The target is the tail terminator from Caudoviricetes.

Target sequence: MSDPYAELVSYLHEAGQVVYTELPHDAPLHRLPCIDLQPAGPDVRLGGLNALGGDLVSIDVDLYVPVAYWQAGKAAEHARALRHHLSRFRIQSMCVVDVTRPKKLPDRNEHIRRLGMTATLAVMA

Starting binder sequence: NKKQKLYKRLKKALRQAFLDYAQFKVLLNEFDDEEDEEFRRDLKAFKNILEEVDEAVASGDEEKMEKALENIKKLQKIKEKMIEILQELQ

A model of the two together, with the target as the first chain:
């Protein structure tokens, strides 16, 4: 059974994204733009089918960018492209079934802006 | 045994059809548009046939499962139509 985090990291890396599942302490100082993947709650049993089993796995996808990138409008473009790219994720055992609209999230670092979305995957048993 | 082989074949096909359906749905919802009425009709037909295959496999009834093989062929044809429509919309 494939790990959805590892598969998404590989998929996003192939698209040229800088991706973490555990942000470095100094992430704002090293590599921006970058993407952080985190659990968005517990896995839920996949419903709607009687003969198949699986889980719905929700993953928060946060895009971190410098303020200048945001002010230039590049963050919004990047987030929309990321959402479209995530929506096409499919391998033999799982696919994305929903990606929320990107939303601005607060960040304590005044030099950083964040756009968050949640990708939900059907992960078949 | 033939019934077990049929069950495995149908379950594998059903799994892929469900992922196909899910993927088509997310792509349609992402692009809030209107519109291809043909795509929407094809997607609805795909879902209905998918549900018939699911019911057949869940039932374990050999006769229903054998009929589901024709439904798998129908799903493949509808999938090809929907892929062509998506390519034209890009």
């Amino acid at each position: 059974m494939s790990d959805p985090y590892a598969e998404l990291v590989s998929y996003l890396h192939e698209a040229g994204q800088v991706v973490y599942t555990e942000l470095p302490h100094d992430a704002p100082l090293h590599r921006l733009p970058c993407i952080d993947l985190q659990p968005a709650g517990p896995d839920v049993r996949l419903g709607g089918l009687n003969a198949l089993g699986g889980d719905l796995v929700s993953i928060d996808v946060d895009l971190y960018v410098p303020v200048a990138y945001w002010q230039a409008g590049k963050a919004a473009e990047h987030a929309r492209a990321l959402r479209h790219h995530l929506s096409r994720f499919r391998i033999q055992s799982m696919c994305v079934v929903d990606v929320t609209r990107p939303k601005k999230l607060p960040d304590r670092n005044e030099h950083i802006r964040r756009l968050g979305m949640t990708a939900t995957l059907a992960v078949m048993a | 045994n033939k019934k077990q082989k049929l069950y495995k074949r149908l379950k594998k096909a059903l799994r892929q059809a469900f992922l196909d359906y899910a993927q088509f749905k997310v792509l349609l919802n992402e692009f809030d548009d209107e519109e291809d009425e043909e795509f929407r009709r094809d997607l609805k037909a795909f879902k209905n046939i998918l549900e018939e295959v699911d019911e057949a496999v869940a039932s374990g009834d050999e006769e229903k499962m054998e009929k589901a093989l024709e439904n798998i062929k129908k799903l493949q044809k509808i999938k090809e139509k929907m892929i062509e429509i998506l390519q034209e919309l890009q």

All structures and binding outcomes described here are computational estimates, and none has been measured.

## Variant 1: Asp32 to Glu

The first edit changes Asp32 to Glu in a binder loop, where the aspartate has no stable contact with the target. It is predicted to be neutral, and the starting design remains the parent, the best design so far. The longer Glu32 forms a salt bridge with target Arg101, which may be too exposed and mobile to contribute much.

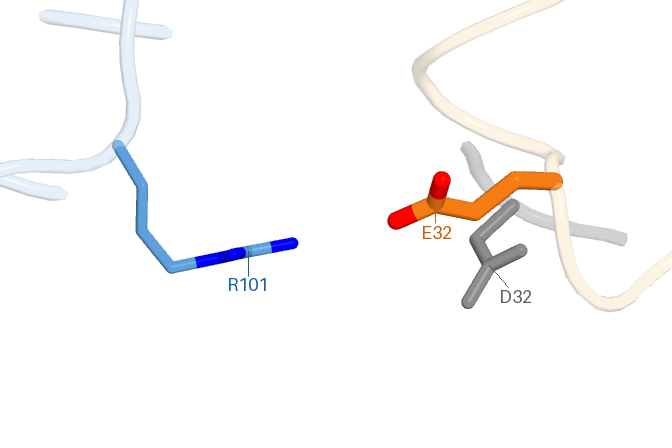
Asp32 to Glu is shown with target Arg101, with the old side chain in gray, the new one in orange and target residues in blue. Throughout, dashed lines are the polar contacts of just the one model drawn; the text counts only contacts that most of the models share.

## Variant 2: Arg15 to Asn, Gln16 to Ser

In binder helix 1, Arg15 lies against target Leu52 and Met124, while Gln16 hydrogen-bonds to target Arg90 and the Gln92 backbone. Changing them to Asn and Ser is strongly disfavored by the calculation. Asn15 touches only Met124, and Ser16 bonds to Arg90 only through its own backbone. Shorter reach may be responsible, but the two effects cannot be separated here.

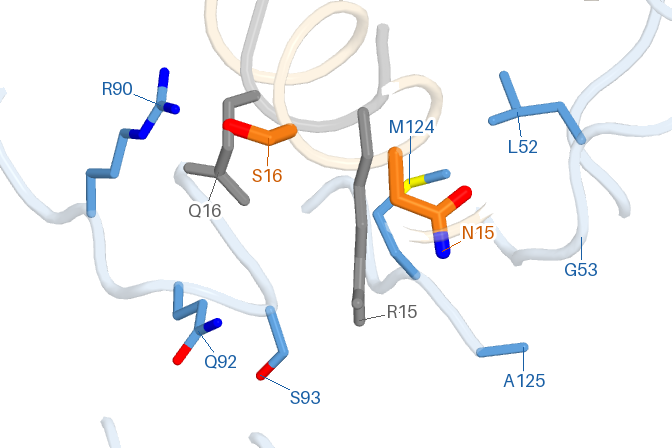
Arg15 to Asn and Gln16 to Ser are shown with target Leu52, Arg90, Gln92 and Met124.

## Variant 3: Arg15 to Tyr

Binder Arg15, the neighbor of target Leu52 and Met124, now becomes Tyr. The variant is far inferior by the score. Tyr15 keeps both contacts and adds a hydrogen bond to the target Ser93 backbone, but binder Lys11 loses Leu52 and binder Leu19 loses Met124. The rigid ring may be accommodated at its neighbors' expense.

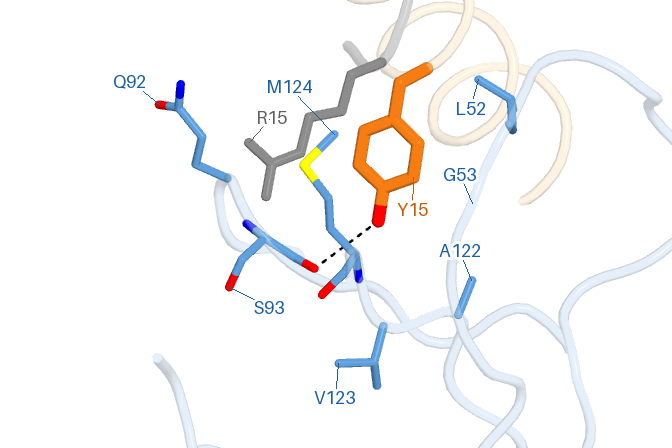
Arg15 to Tyr is shown with target Leu52, Ser93 and Met124.

## Variant 4: Asp54 to Gln

Asp54, in binder helix 2, rests against target Leu49 and Asn50 and hydrogen-bonds to the Asn50 side chain and the backbone of Asn50 and Ala51. Replacing it with Gln is expected to reduce affinity sharply. Gln54 touches Leu49 and Ala51 but makes none of these bonds, and binder Val57 and Ala58 lose their hold on this target loop. The extra length probably spoils a close fit.

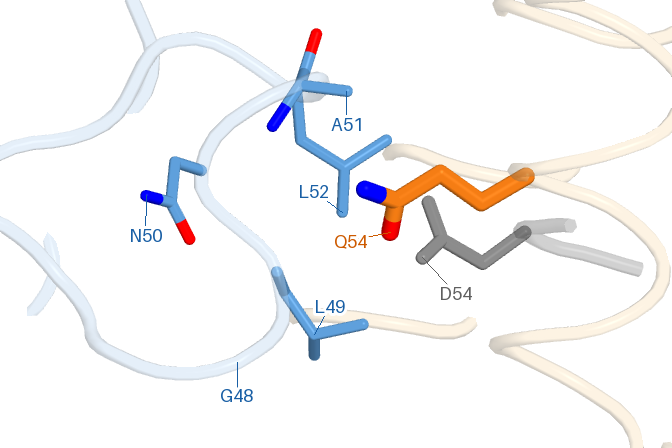
Asp54 to Gln is shown with target Leu49, Asn50 and Ala51.

## Variant 5: Leu19 to Glu, Gln23 to Thr

Leu19, in binder helix 1, sits among target Arg90, Ser93, Met94, Cys95 and Met124. One turn along, Gln23 hydrogen-bonds to Arg90 and the target Arg88 backbone. Changing them to Glu and Thr is predicted to be highly deleterious, and the binder can no longer be placed reliably. Burying a charge at position 19 and shortening the polar side chain at 23 are both plausible causes.

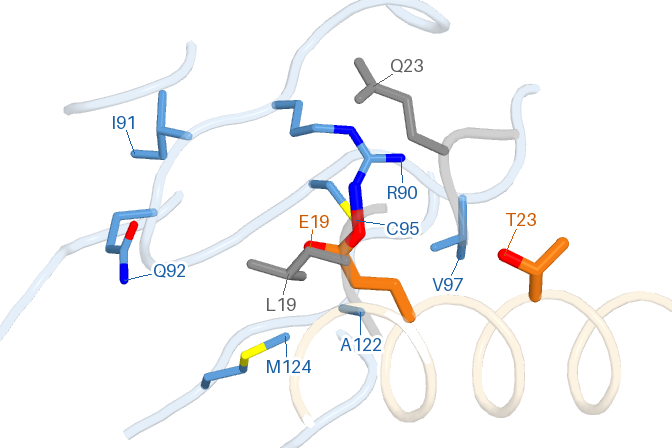
Leu19 to Glu and Gln23 to Thr are shown with target Arg90, Cys95 and Met124.

## Variant 6: Arg15 to Thr

This edit puts Thr in place of binder Arg15, which contacts target Leu52 and Met124. It is computed to be favorable, and the variant becomes the parent. Thr15 retains only Met124, so added contacts do not explain the gain. A compact side chain may suit the site, although Asn made the same contact in the disfavored variant 2, where Gln16 was also edited.

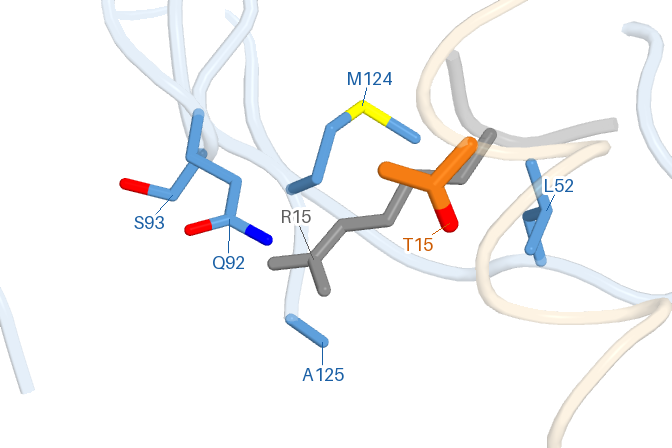
Arg15 to Thr is shown with target Leu52 and Met124.

## Variant 7: Asp20 to Ser, Glu30 to Leu

Two acids in binder helix 1 are replaced, Asp20 by Ser and Glu30 by Leu. In the parent, Asp20 pairs with target Arg90, while Glu30 pairs with target Arg88 and hydrogen-bonds to His84 and Ser87. The calculation strongly disfavors the variant. Ser20 hydrogen-bonds to Arg90, Leu30 has no lasting contact, and binder Lys79 comes close to the like-charged Arg90. Removing two acids from a basic surface is the likely cost, though neither edit is isolated.

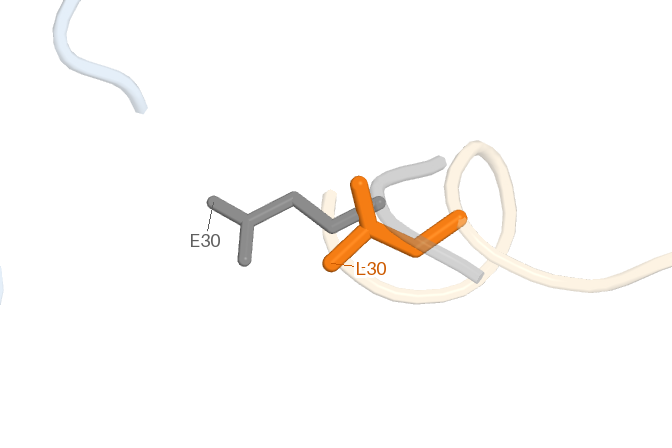
Glu30 to Leu is shown with the old binder laid onto the new pose and no target residue near enough to be drawn.

## Variant 8: Gln16 to Ser

Binder Gln16 bonds to target Arg90 through both backbone and side chain, and also reaches the target Gln92 backbone. On its own, the change to Ser is inferior by the score. Only the backbone bond to Arg90 survives, suggesting that serine is too short to reach the amide's partners. This edit could account for part of the result in variant 2.

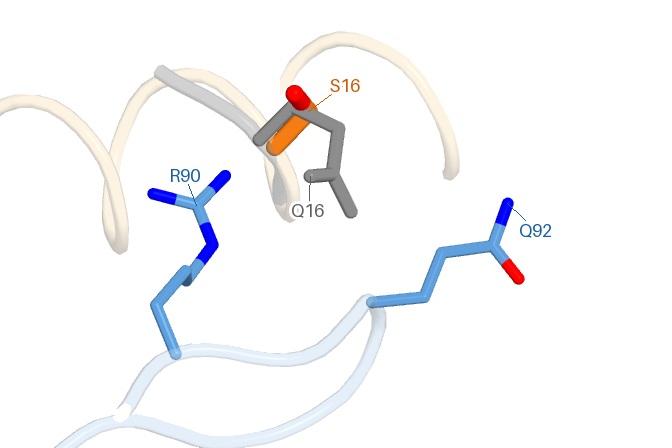
Gln16 to Ser is shown with target Arg90 and Gln92.

## Variant 9: Leu14 to His, Phe18 to Ile

In binder helix 1, Leu14 touches target Leu52, and Phe18 covers target Leu46, Leu49 and Met124. With His and Ile in their places, a large reduction in affinity is expected. His14 still meets Leu52, but Ile18 misses Leu46, and binder Asp54 and Ala58 lose contacts with target Asn50. Either added polarity or reduced bulk could unsettle this hydrophobic cluster.

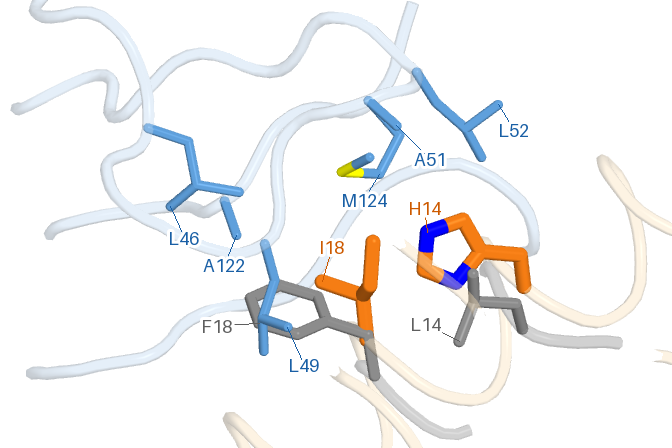
Leu14 to His and Phe18 to Ile are shown with target Leu46, Leu49, Leu52 and Met124.

## Variant 10: Leu19 to Val

Binder Leu19, seated among target Arg90, Ser93, Met94, Cys95 and Met124, is changed to Val. The edit is computed to be very unfavorable and yields no dependable binding arrangement. Hydrophobicity alone appears insufficient here. Valine is shorter and branches close to the backbone, so it probably cannot fill the site.

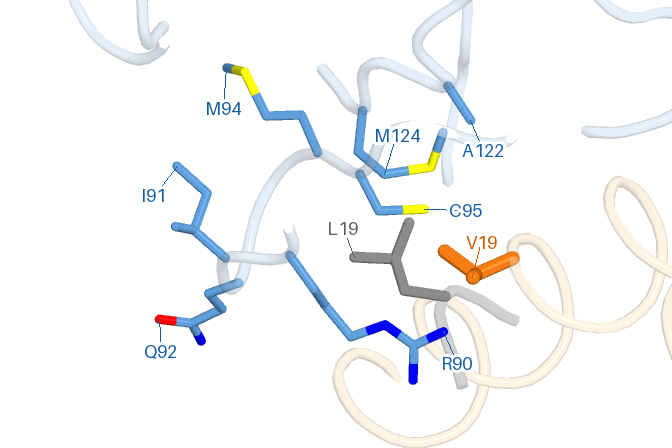
Leu19 to Val is shown with target Arg90, Met94, Cys95 and Met124.

## Variant 11: Phe18 to Leu

Leu replaces binder Phe18, whose ring spans target Leu46, Leu49 and Met124. By the score, this variant is much inferior to the parent. Leu18 keeps Leu49 and Met124 and picks up Leu52 but, like Ile18, fails to reach Leu46. The patch seems to need the breadth of the aromatic ring.

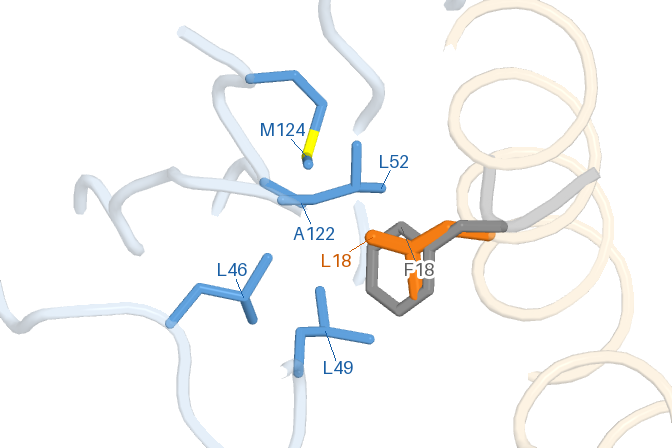
Phe18 to Leu is shown with target Leu46, Leu49, Leu52 and Met124.

## Variant 12: Gln16 to Leu, Gln23 to Asp

Binder Gln16 and Gln23 both hydrogen-bond to target Arg90, and Gln16 also bonds to the target Gln92 backbone. Their replacement by Leu and Asp is predicted to be severely deleterious, leaving the binder's position uncertain. Leucine has no polar side-chain group, and aspartate has less reach than glutamine, so either could disrupt the network around Arg90.

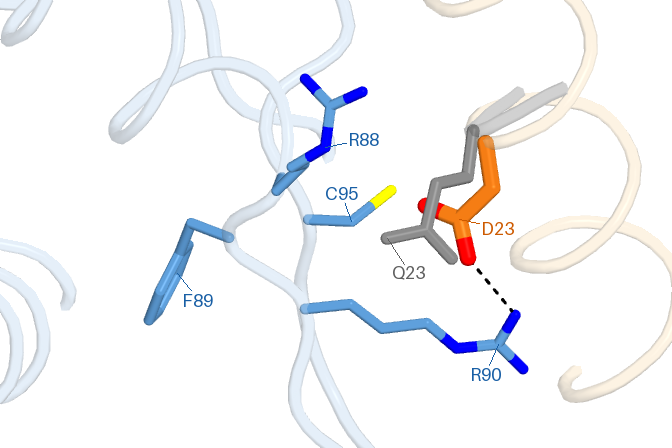
Gln23 to Asp is shown with target Arg88, Phe89, Arg90 and Cys95.

## Variant 13: Leu19 to Phe, Leu27 to Asp

Binder Leu19, in the site around target Met94 and Cys95, becomes Phe, and binder Leu27, which leans on target Arg88, becomes Asp. The pair is predicted to be neutral, so the parent is retained. Phe19 preserves the leucine's contacts, while Asp27 forms a salt bridge with Arg88 as binder Glu30 loses its own. The site at 19 apparently accepts a larger hydrophobic group, and the salt bridge may simply be traded, though offsetting effects are possible.

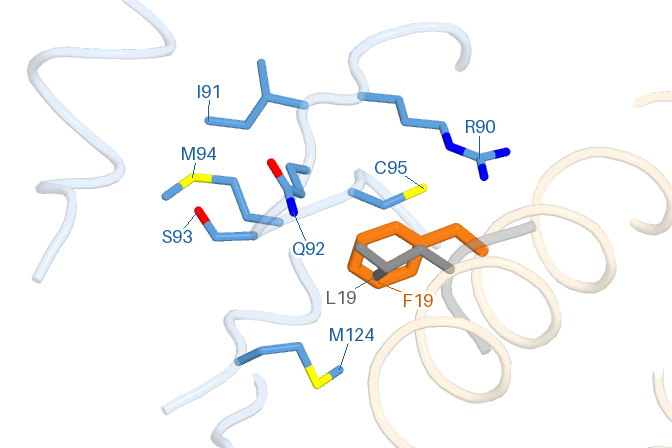
Leu19 to Phe is shown with target Arg90, Ser93, Met94, Cys95 and Met124.

## Variant 14: Val26 to Phe

Val26, in binder helix 1, contacts target Ser87 and Val97. Changing it to Phe is strongly disfavored by the calculation. Phe26 lies against Val97 and target Asp98 but leaves Ser87, and binder Leu27 and Glu30 both lose target Arg88. The ring's bulk probably displaces this end of the helix.

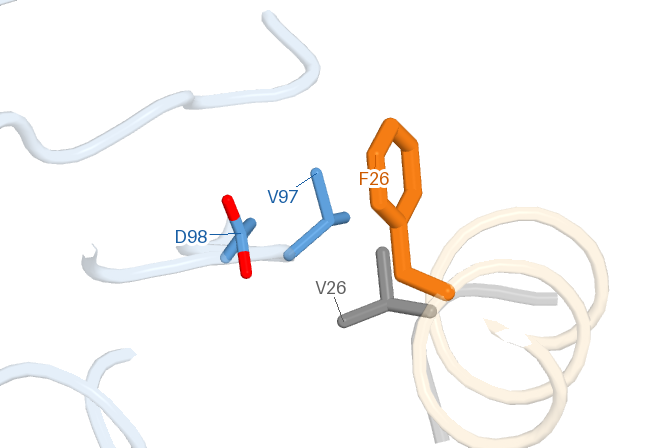
Val26 to Phe is shown with target Val97 and Asp98, with the old binder laid onto the new pose.

## Variant 15: Asp54 to Asn

Binder Asp54, which hydrogen-bonds to target Asn50 and Ala51, is exchanged for the similarly sized Asn. The edit is expected to reduce affinity, though less than Gln did. Asn54 keeps the hydrogen bonds, but both it and binder Ala58 lose packing against Asn50. Correct length seems to preserve much of the fit, while a charged carboxylate may accept the loop's hydrogen bonds better.

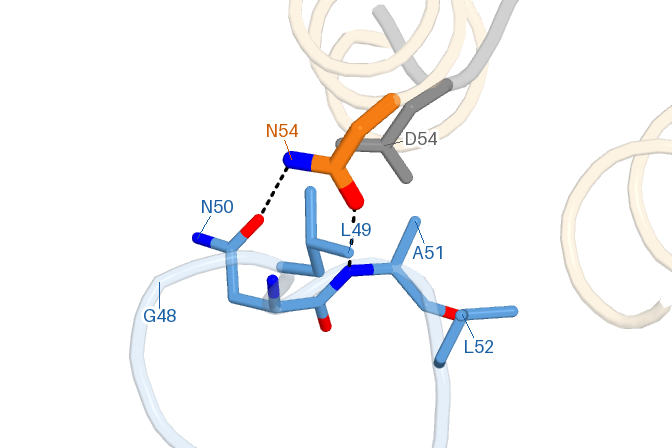
Asp54 to Asn is shown with target Leu49, Asn50 and Ala51.

## Variant 16: Leu14 to His

Binder Leu14, next to target Leu52, is changed to His with Phe18 left in place. This is computed to be highly unfavorable. His14 still touches Leu52, but binder Asp54 loses its packing and hydrogen bonds with target Asn50, a disturbance resembling that in variant 9. A polar ring here may prevent the target loop from seating against both binder helices.

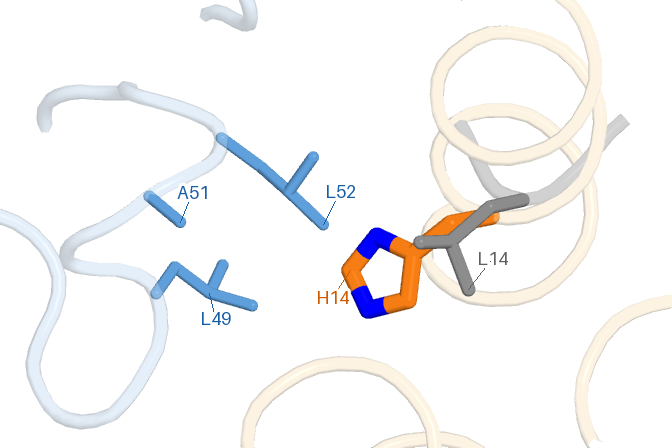
Leu14 to His is shown with target Leu49, Ala51 and Leu52.

## Variant 17: Lys11 to Phe, Val26 to Tyr

In binder helix 1, Lys11 touches target Leu52, and Val26 touches target Ser87 and Val97. With Phe and Tyr at these positions, the variant is inferior by the score. Phe11 keeps Leu52, Tyr26 meets Val97 and target Asp98, and binder Glu30 loses target His84 and Arg88. The resemblance to Phe26 suggests crowding at position 26, although the effect of Phe11 remains unresolved.

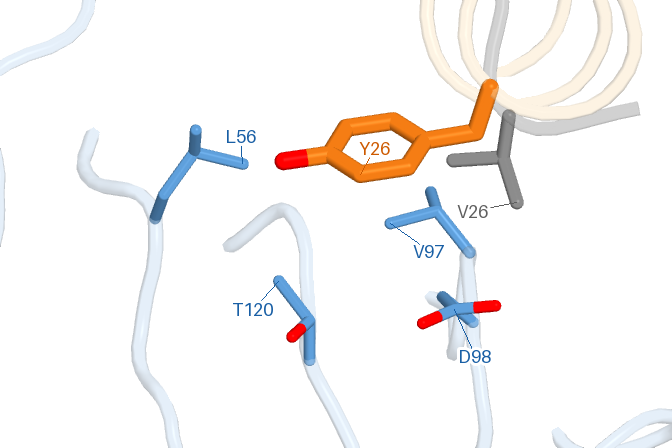
Val26 to Tyr is shown with target Leu56, Val97, Asp98 and Thr120, with the old binder laid onto the new pose.

## Variant 18: Ala22 to Leu, Asp32 to Glu

Ala22, in binder helix 1, only grazes target Cys95 and Val97, and binder Asp32 has no stable target partner. Changing them to Leu and Glu is predicted to be beneficial, and both edits are carried forward. Leu22 settles against Val97 and binder Leu14 gains target Leu49, while Glu30 and Asp54 of the binder lose hydrogen bonds to target His84 and the Asn50 side chain, respectively. Glu32 has no persistent contact and was neutral on the earlier parent, so Leu22 filling a gap is the likelier explanation, although it is not tested alone.

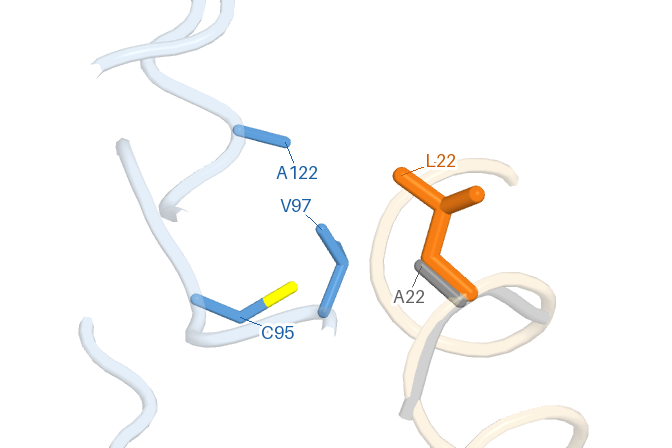
Ala22 to Leu is shown with target Cys95, Val97 and Ala122.

## Final design

Variant 18 is the best design overall, carrying Arg15 to Thr, Ala22 to Leu and Asp32 to Glu. It is superior to the starting design by the score, and its interface is predicted with confidence.

Final binder sequence: NKKQKLYKRLKKALTQAFLDYLQFKVLLNEFEDEEDEEFRRDLKAFKNILEEVDEAVASGDEEKMEKALENIKKLQKIKEKMIEILQELQ

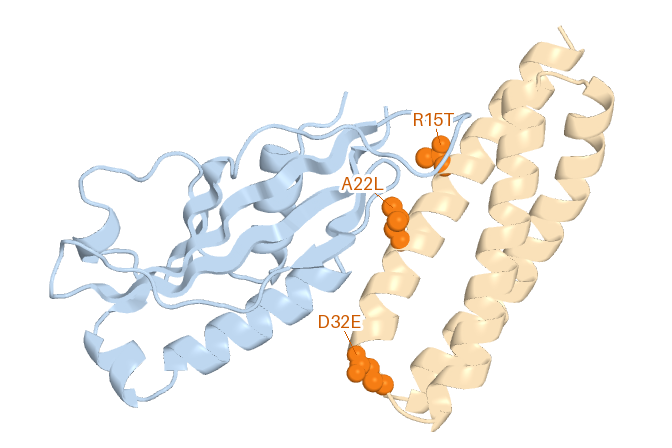
The final complex is shown with the target in pale blue, the binder in pale orange and side chains that differ from the start as orange spheres.

## What the predictions favor

The predictions favor a closely fitted hydrophobic face on binder helix 1. It has Leu14 against target Leu49 and Leu52, an aromatic Phe18 reaching target Leu46, and Leu19 in the site around target Met94, Cys95 and Met124, where Phe also appears tolerated. A compact Thr suits binder position 15. Beside target Val97, position 22 seems to have room for Leu, whereas position 26 does best with the smaller Val.

Polar binder residues border this face. Gln16, Asp20 and Gln23 engage target Arg90, and an acid at 30, or possibly 27, pairs with target Arg88. Among these, only Gln16 is tested alone. On helix 2, the short, acidic Asp54 bonds to the backbone of target Asn50 and Ala51, supported by binder Val57 and Ala58.

The calculations argue against His at binder position 14, Tyr at 15, smaller side chains at 16, 18 or 19, aromatic rings at 26, and amides at 54. Removing both acids that face the target arginines is also disfavored. An added hydrogen bond or salt bridge does not by itself improve predicted affinity, particularly when neighboring contacts are lost.